# Fitting antibody loops to a charged helical face of a YebG protein

The target, a YebG family protein from the Alteromonas/Salinimonas group, posed a problem of mixed chemistry. Its largely helical site set methionine, leucine, isoleucine and tyrosine among glutamates and lysines. A binder for such a surface has to cover the greasy groups while leaving each nearby charge either a partner or access to water.

Target sequence: MAITVQYVVTHKEVEKLVTTDKKAADQYDKMLDTADNLAGFMAAMGVKMEEAHMEELSIMLAKNKEKVNKLLKGTSLDSVLEDSSAEVVKLKAGNEN

Starting antibody Fv: VH: EVKLLESGPGLVAPSESLSITCTISGFSLTFYAISWIRQPPGKGLEWLGVIGVFGLTFFNSLFKSRLSITRDNSKSQVFLEMDSLQTDDTAMYYCAKGEYLFKMDYWGQGTSVTVSS VL: EIVMTQSPKFMSTSIGDRVNITCKATQNVGLYVTWYQQKPGQSPQALIFLTRKRHTGVPARFTGSGSGTDFTLTINNVKSEDLADYFCLQTYSDEPTFGSGTKLEIK

In silico complex, binder last:
Amino acid sequence: MAITVQYVVTHKEVEKLVTTDKKAADQYDKMLDTADNLAGFMAAMGVKMEEAHMEELSIMLAKNKEKVNKLLKGTSLDSVLEDSSAEVVKLKAGNEN
Amino acid sequence: EVKLLESGPGLVAPSESLSITCTISGFSLTFYAISWIRQPPGKGLEWLGVIGVFGLTFFNSLFKSRLSITRDNSKSQVFLEMDSLQTDDTAMYYCAKGEYLFKMDYWGQGTSVTVSS
Amino acid sequence: EIVMTQSPKFMSTSIGDRVNITCKATQNVGLYVTWYQQKPGQSPQALIFLTRKRHTGVPARFTGSGSGTDFTLTINNVKSEDLADYFCLQTYSDEPTFGSGTKLEIK
């Protein structure tokens, strides 16, 4: 195919993602909306933080919203961290238990 | 498979500039912070700086006046620029990724830079 | 700047031994200490984060402890593959700093 389609996701008029995958672009855009809402919520609650730091924190939380939801429902920190790491890599270090 | 690959000039003359590219694969750069670290021959690790997901940067204060870090998500690349190199800037230079600023979970293999006349 | 003073600088040990590597911060860094292992000719690999949490794939014989200013990496039942340099890192401040390193040699 000689024609390709690109989707450009911007945040405050800055390009953040360019992809040929519309679904990934839509998901990233929704994540950015969530991050903006989290930053706004924290500011409204009285959190004082430099704007750039607030944005970086908010995107980290939005990216990890499913883990955050588990924590809010009472799942332990160790359980949340273990679930994600168990699928990534099993190397020469092996299983310890 | 997550990979970070540093690419640089190898040899640089004193007083000139260094440009190193970190090319990543196996993950989307749009979700991660990238740090730069160096290691002089036979010595310890020196943290140089980091760029966050939205472009917030922090630098080691000893190098701040000479450093620039930028990212290009569309190319899956992060760039380190360092000015006014001297012989004691000879080191292995690494990039590393993390979920947030200052986290360095996965490191590239490094690229060797020698500053010599 | 927060200085991380690591000791010992060098250690020679035997397979099966227990090894302690210490790191002391010039100010309270809470639990924001990470330990790295660097085998000869390789880049660093993360062992322990947040003082005592093991990274994926790290053997249980590696443990971390401490808080505030005093931190310890313990290697139980040392194996030949543990020949490496070890570094602590504080990430409490906006200018992370590494310890000077500990070279572990196996007799």
């Amino acid at each position: 195919m000689a024609i390709t389609v690109q989707y450009v996701v911007t945040h405050k008029e800055v390009e953040k993602l360019v992809t040929t995958d519309k679904k990934a672009a839509d998901q990233y855009d929704k994540m950015l909306d969530t991050a903006d809402n989290l930053a706004g919520f924290m500011a409204a609650m009285g959190v004082k933080m430099e704007e750039a730091h607030m944005e970086e924190l908010s995107i980290m939380l939005a990216k990890n919203k499913e883990k955050v939801n588990k924590l809010l429902k009472g799942t332990s920190l160790d359980s949340v961290l273990e679930d994600s790491s168990a699928e990534v890599v099993k190397l020469k270090a092996g299983n310890e238990n | 498979e997550v990979k970070l690959l540093e690419s640089g000039p190898g040899l640089v003359a004193p007083s000139e500039s260094l440009s190193i590219t970190c090319t990543i694969s196996g993950f989307s750069l749009t979700f991660y912070a990238i740090s730069w670290i160096r290691q002089p021959p036979g010595k310890g690790l020196e943290w140089l700086g980091v760029i966050g997901v939205f472009g917030l940067t922090f630098f080691n204060s000893l190098f701040k006046s000479r450093l620039s870090i930028t990212r290009d998500n569309s190319k899956s690349q992060v760039f380190l620029e360092m000015d006014s190199l001297q012989t004691d800037d000879t080191a292995m230079y690494y990039c590393a990724k993390g979920e947030y600023l200052f986290k360095m979970d996965y490191w590239g293999q490094g690229t060797s830079v020698t500053v010599s006349s | 700047e927060i200085v991380m003073t690591q000791s010992p600088k060098f250690m020679s040990t035997s397979i099966g031994d227990r090894v302690n590597i210490t790191c002391k911060a010039t100010q309270n860094v809470g639990l924001y200490v990470t330990w790295y292992q660097q085998k000869p000719g390789q880049s660093p690999q993360a062992l322990i984060f947040l003082t005592r949490k093991r990274h994926t794939g790290v053997p249980a014989r590696f443990t971390g402890s401490g808080s505030g200013t005093d931190f310890t990496l313990t290697i139980n039942n040392v194996k030949s593959e543990d020949l490496a340099d070890y570094f602590c890192l504080q990430t409490y401040s906006d200018e992370p700093t590494f310890g000077s390193g500990t070279k572990l040699e196996i007799k």

Every structure and binding outcome described here came from computation, not from experiment. The prefixes H: and L: mark the antibody's heavy and light chains, each numbered sequentially, and residues without a prefix belong to the target. Each round made one swap in the best design so far.

## Round 1: H:L56Y

H:L56, in CDR-H2, rested against target A52, H53 and E56. With tyrosine there, the antibody was predicted to bind worse, so leucine stayed. The variant could not be placed reliably on the target. The larger, stiffer side chain may have been hard to accommodate in the loop as it then stood.

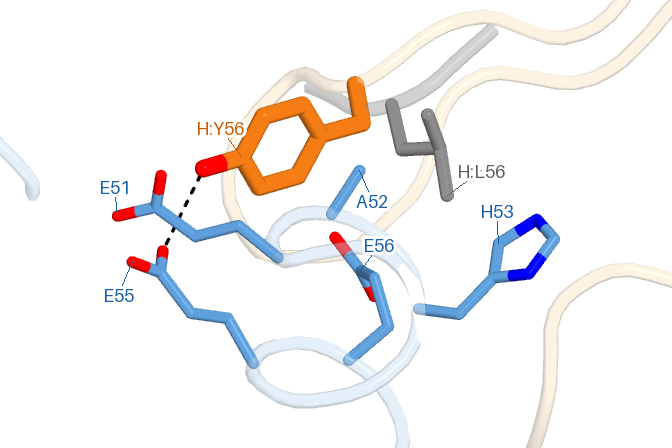
H:L56Y, with the old side chain in gray, the new one in orange, and target E51, A52, H53, E55 and E56 in blue. The close-ups each come from a single predicted structure, whose polar contacts are dashed; some don't hold up in repeat predictions, and the text doesn't count them.

## Round 2: L:D94G

L:D94, in CDR-L3, had no consistent contact with the target. Predicted binding was worse with glycine, and aspartate was retained. No dependable binding geometry emerged, and the starting contacts did not explain the loss, although glycine can make a loop more mobile.

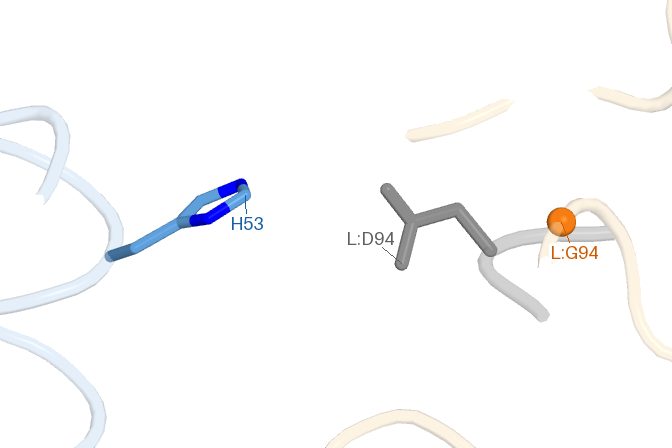
L:D94G, overlaid on the earlier design's pose, near target H53.

## Round 3: H:E99N

In CDR-H3, H:E99 formed a salt bridge with target K63 and a hydrogen bond with N64. The asparagine variant was predicted to bind worse and was dropped. Its placement was uncertain, but a shorter, neutral side chain could not supply the charge pair, which probably mattered.

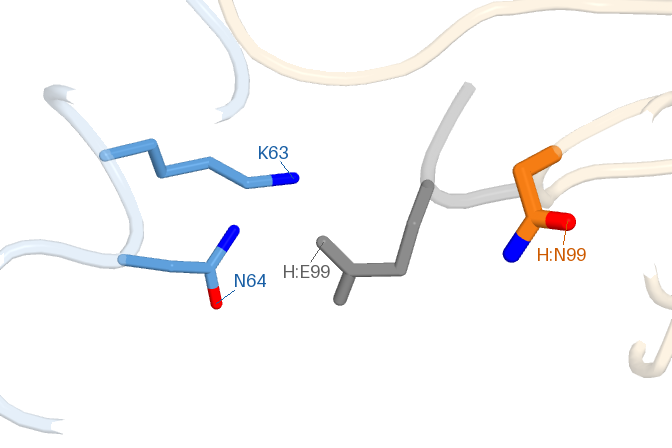
H:E99N, overlaid on the earlier design's pose, with target K63 and N64.

## Round 4: H:Y100W

The ring of H:Y100, also in CDR-H3, lay across target E56, L57 and M60. Tryptophan left predicted binding about the same, so tyrosine remained. The antibody shifted, yet the new ring covered the same residues, suggesting that either large aromatic could serve this patch.

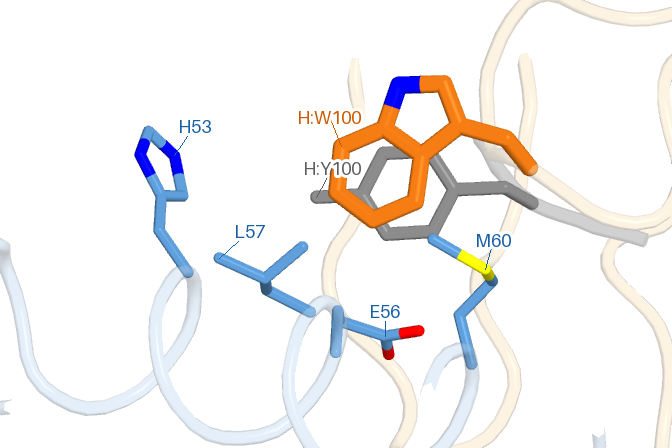
H:Y100W beside target H53, E56, L57 and M60.

## Round 5: H:F54E

H:F54, in CDR-H2, touched target H11, K16, L32, E55 and I59, while its backbone hydrogen-bonded to E56. Glutamate gave a design predicted to bind worse, and it was set aside. The model offered no trustworthy pose. Repulsion from target E55 and E56 was a plausible cause.

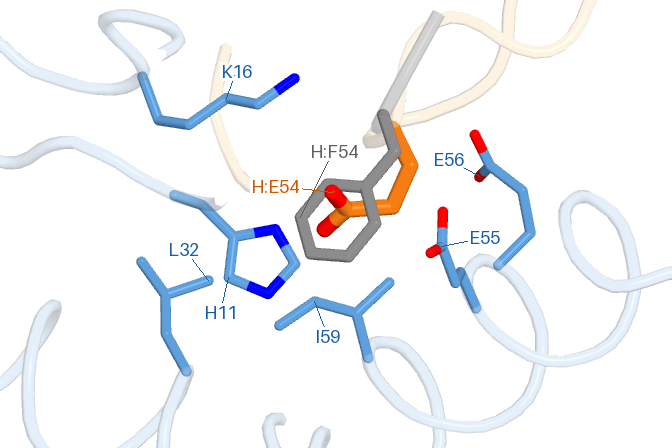
H:F54E, overlaid on the earlier design's pose, among target H11, K16, L32, E55, E56 and I59.

## Round 6: H:G52D

H:G52, in CDR-H2, only grazed target E56. The prediction for aspartate was worse binding, so glycine stayed. With the complex poorly defined, the cause could only be inferred: the added side chain may have crowded a tight spot, besides bringing one acid close to another.

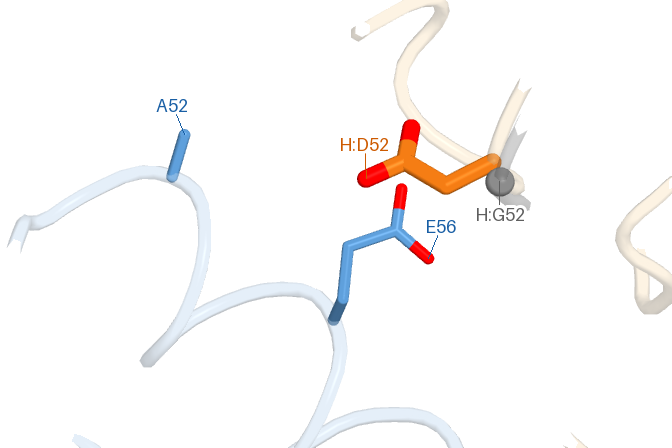
H:G52D, overlaid on the earlier design's pose, with target A52 and E56.

## Round 7: H:Y100H

This swap put histidine in place of the CDR-H3 tyrosine covering target E56, L57 and M60. It was predicted to bind worse and was not kept. No reliable contacts could be read, but the smaller, more polar ring probably made a poorer cover for leucine and methionine.

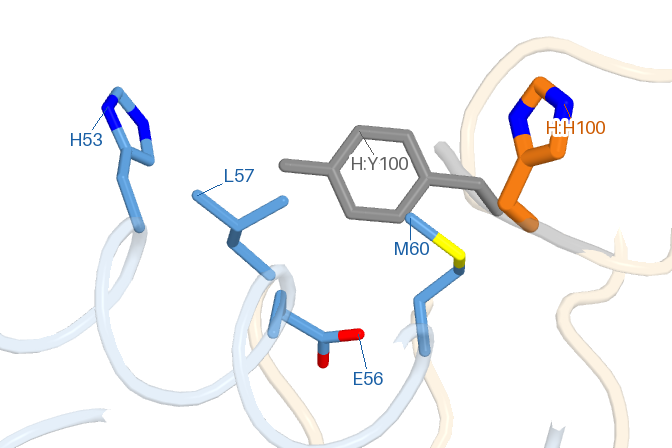
H:Y100H beside target H53, E56, L57 and M60.

## Round 8: H:T30A

H:T30, in CDR-H1, leaned on target Y28 and hydrogen-bonded to it through the backbone. The alanine variant was predicted to bind better and became the best design so far. Both interactions survived as the pose adjusted, so neither needed threonine's hydroxyl. A smaller side chain may have let the loop settle more comfortably, though the contacts did not show why.

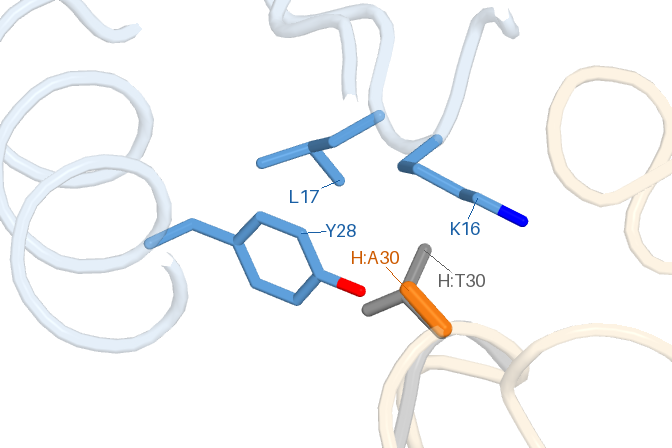
H:T30A with target K16, L17 and Y28.

## Round 9: H:V53N

The side chain of H:V53, in CDR-H2, met target I59, and its backbone hydrogen-bonded to E56. Predicted binding became far worse with asparagine, leaving valine in place. The variant found no convincing position on the target. An amide facing isoleucine would probably give up water without gaining a hydrogen-bond partner.

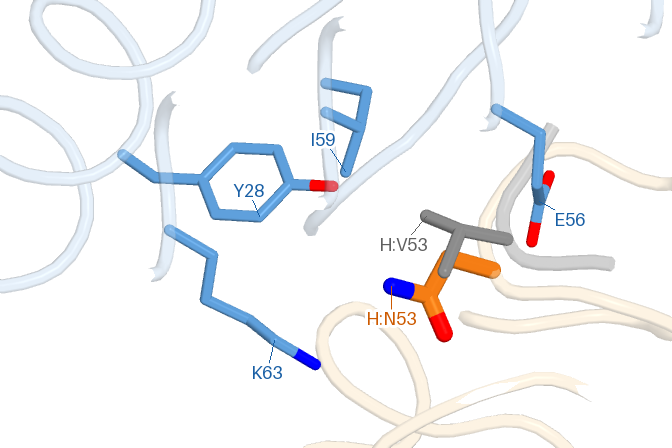
H:V53N among target Y28, E56, I59 and K63.

## Round 10: H:F54S

Serine replaced the CDR-H2 phenylalanine that reached target H11, K16, L32, E55 and I59 and held E56 through its backbone. This design was predicted to bind better, and the swap was carried forward with H:T30A.

H:S54 kept the backbone bond, sat against E55 and E56, and added hydrogen bonds to E56 and the backbone of A52. As the antibody moved, H:A30 reached target L17, and the backbones of H:V53 and H:E99 bonded to K16 and K63, respectively. H:Y32 eased away from K63, and H:G55 lost its backbone bond to E56. The new polar contacts and altered seating may have outweighed the loss of the ring.

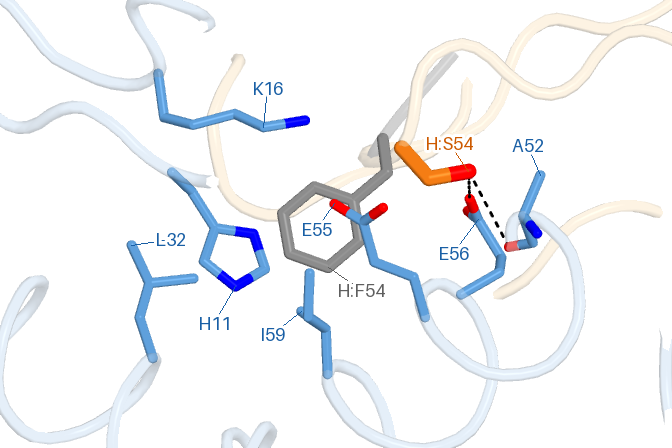
H:F54S among target H11, K16, L32, A52, E55, E56 and I59.

## Round 11: H:G52R

H:G52 still made only glancing contact with target E56. With arginine, the design was predicted to bind far worse, and glycine was retained. No credible pose was obtained. Since both charges had now fared badly here, lack of room or a need for glycine's backbone flexibility seemed likelier than a charge effect.

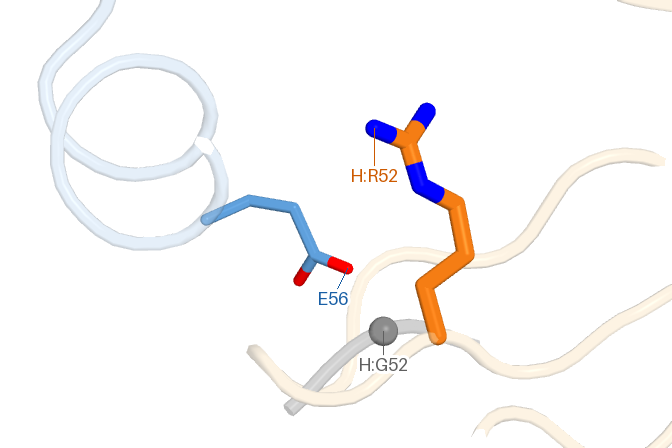
H:G52R near target E56.

## Round 12: H:Y32I

H:Y32, in CDR-H1, by now merely brushed target K63. Isoleucine worsened predicted binding and was discarded. It made no lasting target contact, and in the shifted pose the salt bridge between H:E99 and K63 disappeared. The tyrosine may therefore have helped to position a neighboring interaction.

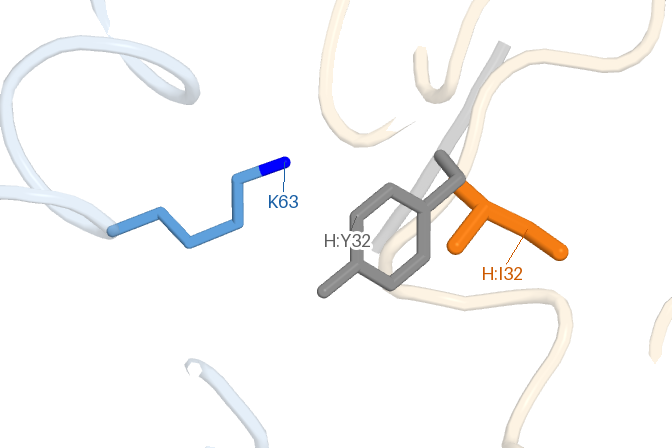
H:Y32I near target K63.

## Round 13: H:F31Q

H:F31, in CDR-H1, pressed against target Y28 and K63, with a backbone hydrogen bond to the latter. The glutamine variant was predicted to bind far worse, so phenylalanine stayed.

Glutamine preserved the Y28 contact and backbone bond but no longer packed against K63. The antibody moved, H:E99 lost its bond to N64, and H:Y100 came away from E56 and M60. The rigid ring apparently helped to seat CDR-H3 as well as its own loop.

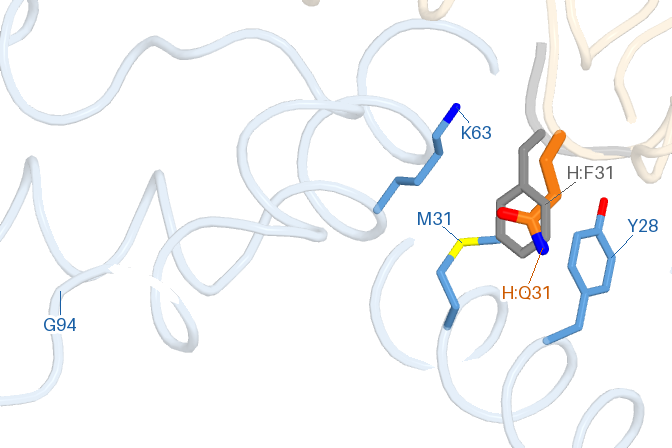
H:F31Q with nearby target residues, including Y28, M31 and K63.

## Round 14: H:L56Y

The swap from round 1 was now made alongside H:T30A and H:F54S, where H:L56 touched target A52 and H53. This time the variant was predicted to bind better, making it the best design so far.

Tyrosine lay against A52 and E55 in a changed pose. New hydrogen bonds joined the H:S54 backbone to K16, framework H:S74 to the V18 backbone, and L:D94 to H53. In exchange, H:A30 left L17, H:V53 lost its bond to K16, and H:S54 lost its bond to A52. The earlier swaps probably made this seating accessible. Nearby H:F54S was the more obvious candidate, but no variant separated their effects on tyrosine.

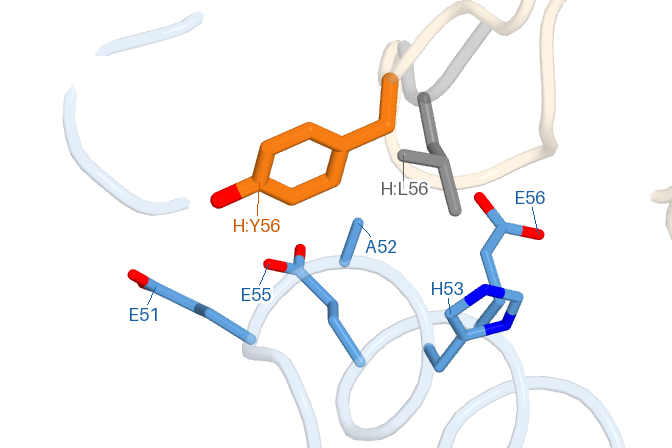
H:L56Y beside target E51, A52, H53, E55 and E56.

## Round 15: H:V53I

H:V53 continued to touch target I59 and to bond to E56 through its backbone. Predicted binding was essentially unchanged with isoleucine, and valine was kept. Both interactions persisted, although a shift cost H:S54 its packing against E56 and H:E99 its bond to N64. Either branched hydrophobic residue seemed adequate opposite I59.

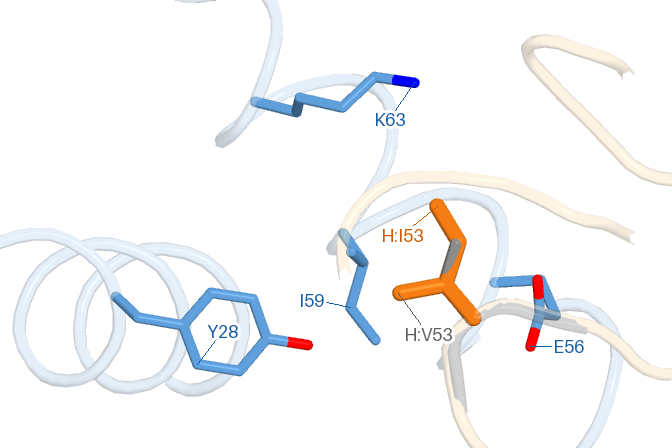
H:V53I among target Y28, E56, I59 and K63.

## Round 16: H:S54L

H:S54 nestled against target E55 and E56, bonding to E56 through its hydroxyl and to K16 and E56 through its backbone. The leucine variant was predicted to bind about as well, so serine remained.

Leucine kept the backbone bonds and touched H11, E55 and I59. In the adjusted pose, H:Y56 gained a hydrogen bond to E55 and contact with E56. These gains may have offset the missing hydroxyl, showing how different chemistries could serve one position.

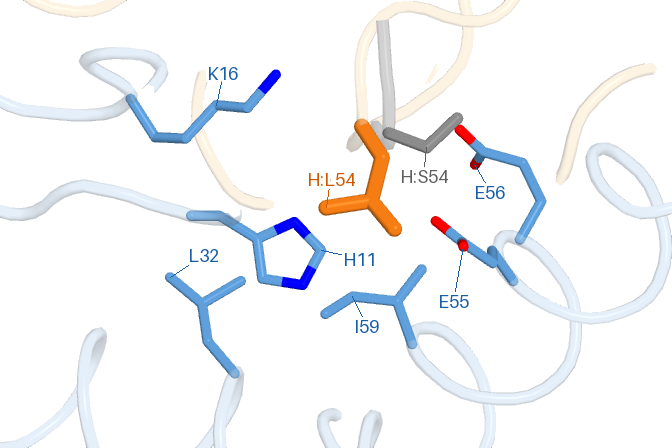
H:S54L among target H11, K16, L32, E55, E56 and I59.

## Round 17: H:Y100L

H:Y100 still spanned target E56, L57 and M60. Leucine led to worse predicted binding and was not adopted. It reached only M60, and the bond from H:E99 to N64 was lost as the pose changed. Taken with tryptophan and histidine, this suggested that the patch needed a broad aromatic surface, with hydrophobicity alone falling short.

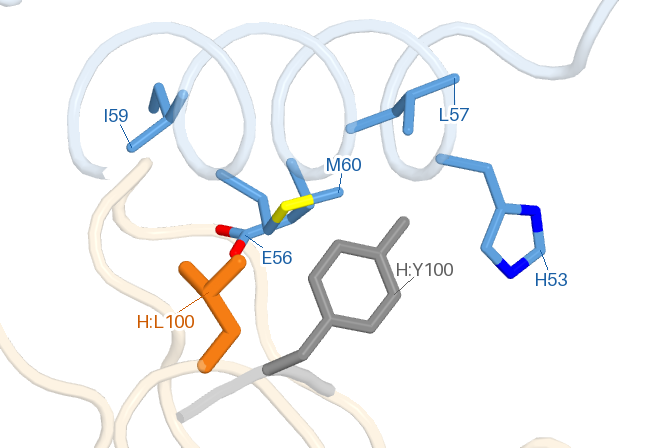
H:Y100L beside target H53, E56, L57, I59 and M60.

## Round 18: H:G52A

Alanine added just a methyl group to H:G52, which lay at the edge of contact with target E56. The design was predicted to bind worse, and glycine stayed. In the shifted complex, H:A52 and H:V53 packed against E56 and H:E99 against K63, while H:S54 lost its packing against E56. Despite the added contacts, even a methyl may have disturbed the loop's fit around this glutamate.

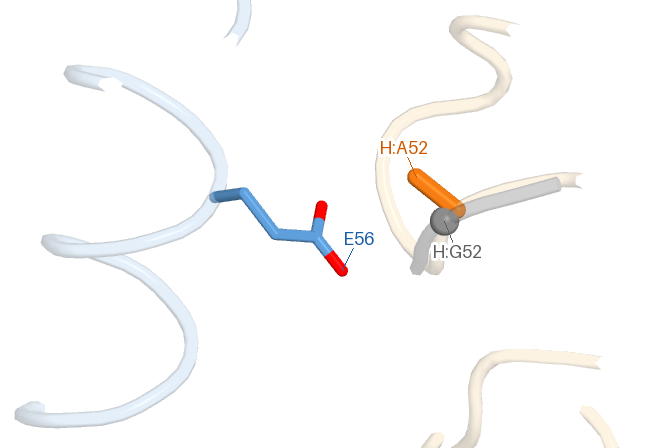
H:G52A near target E56.

## The final design

The best design overall came from round 14 and carried H:T30A, H:F54S and H:L56Y. It was predicted to bind far better than the start, with moderate confidence in the modelled interface.

Final sequence: VH: EVKLLESGPGLVAPSESLSITCTISGFSLAFYAISWIRQPPGKGLEWLGVIGVSGYTFFNSLFKSRLSITRDNSKSQVFLEMDSLQTDDTAMYYCAKGEYLFKMDYWGQGTSVTVSS VL: EIVMTQSPKFMSTSIGDRVNITCKATQNVGLYVTWYQQKPGQSPQALIFLTRKRHTGVPARFTGSGSGTDFTLTINNVKSEDLADYFCLQTYSDEPTFGSGTKLEIK

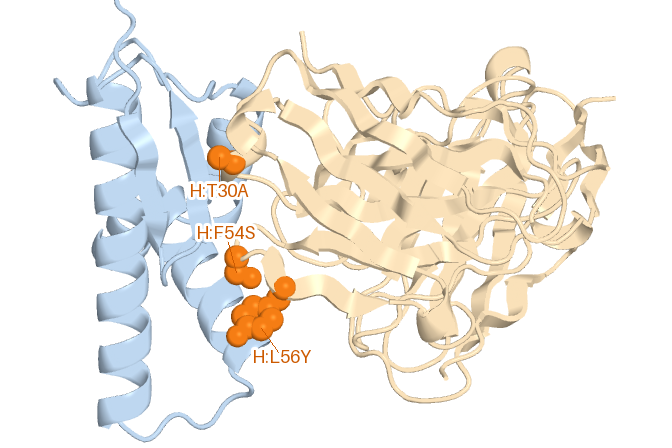
The whole final complex, with the target in pale blue, the binder in pale orange and the side chains that differ from the start as orange spheres.

## What this target wants from a binder

The predictions favored an interface carried mainly by the heavy-chain loops. They preferred phenylalanine at H:31 against target Y28, M31 and K63, and tyrosine or tryptophan at H:100 across E56, L57 and M60. Glutamate at H:99 paired with K63 and N64, perhaps supported by H:Y32, and alanine was preferred to threonine at H:30. On the light chain, L:D94 fared better than glycine and ultimately bonded to target H53. The salt bridge from L:K53 to target D78 went untested.

Around target E55 and E56, the models favored glycine at H:52, valine or isoleucine at H:53, and an uncharged serine or leucine at H:54, with the loop's backbone supplying hydrogen bonds. Tyrosine at H:56 helped only once H:A30 and H:S54 were present, so its value depended on the rest of the design.

The predictions argued against adding a side chain at H:52, placing an acid at H:54, putting polar amides at H:31 or H:53, removing the charge at H:99, or trading the large rings at H:32 and H:100 for smaller groups.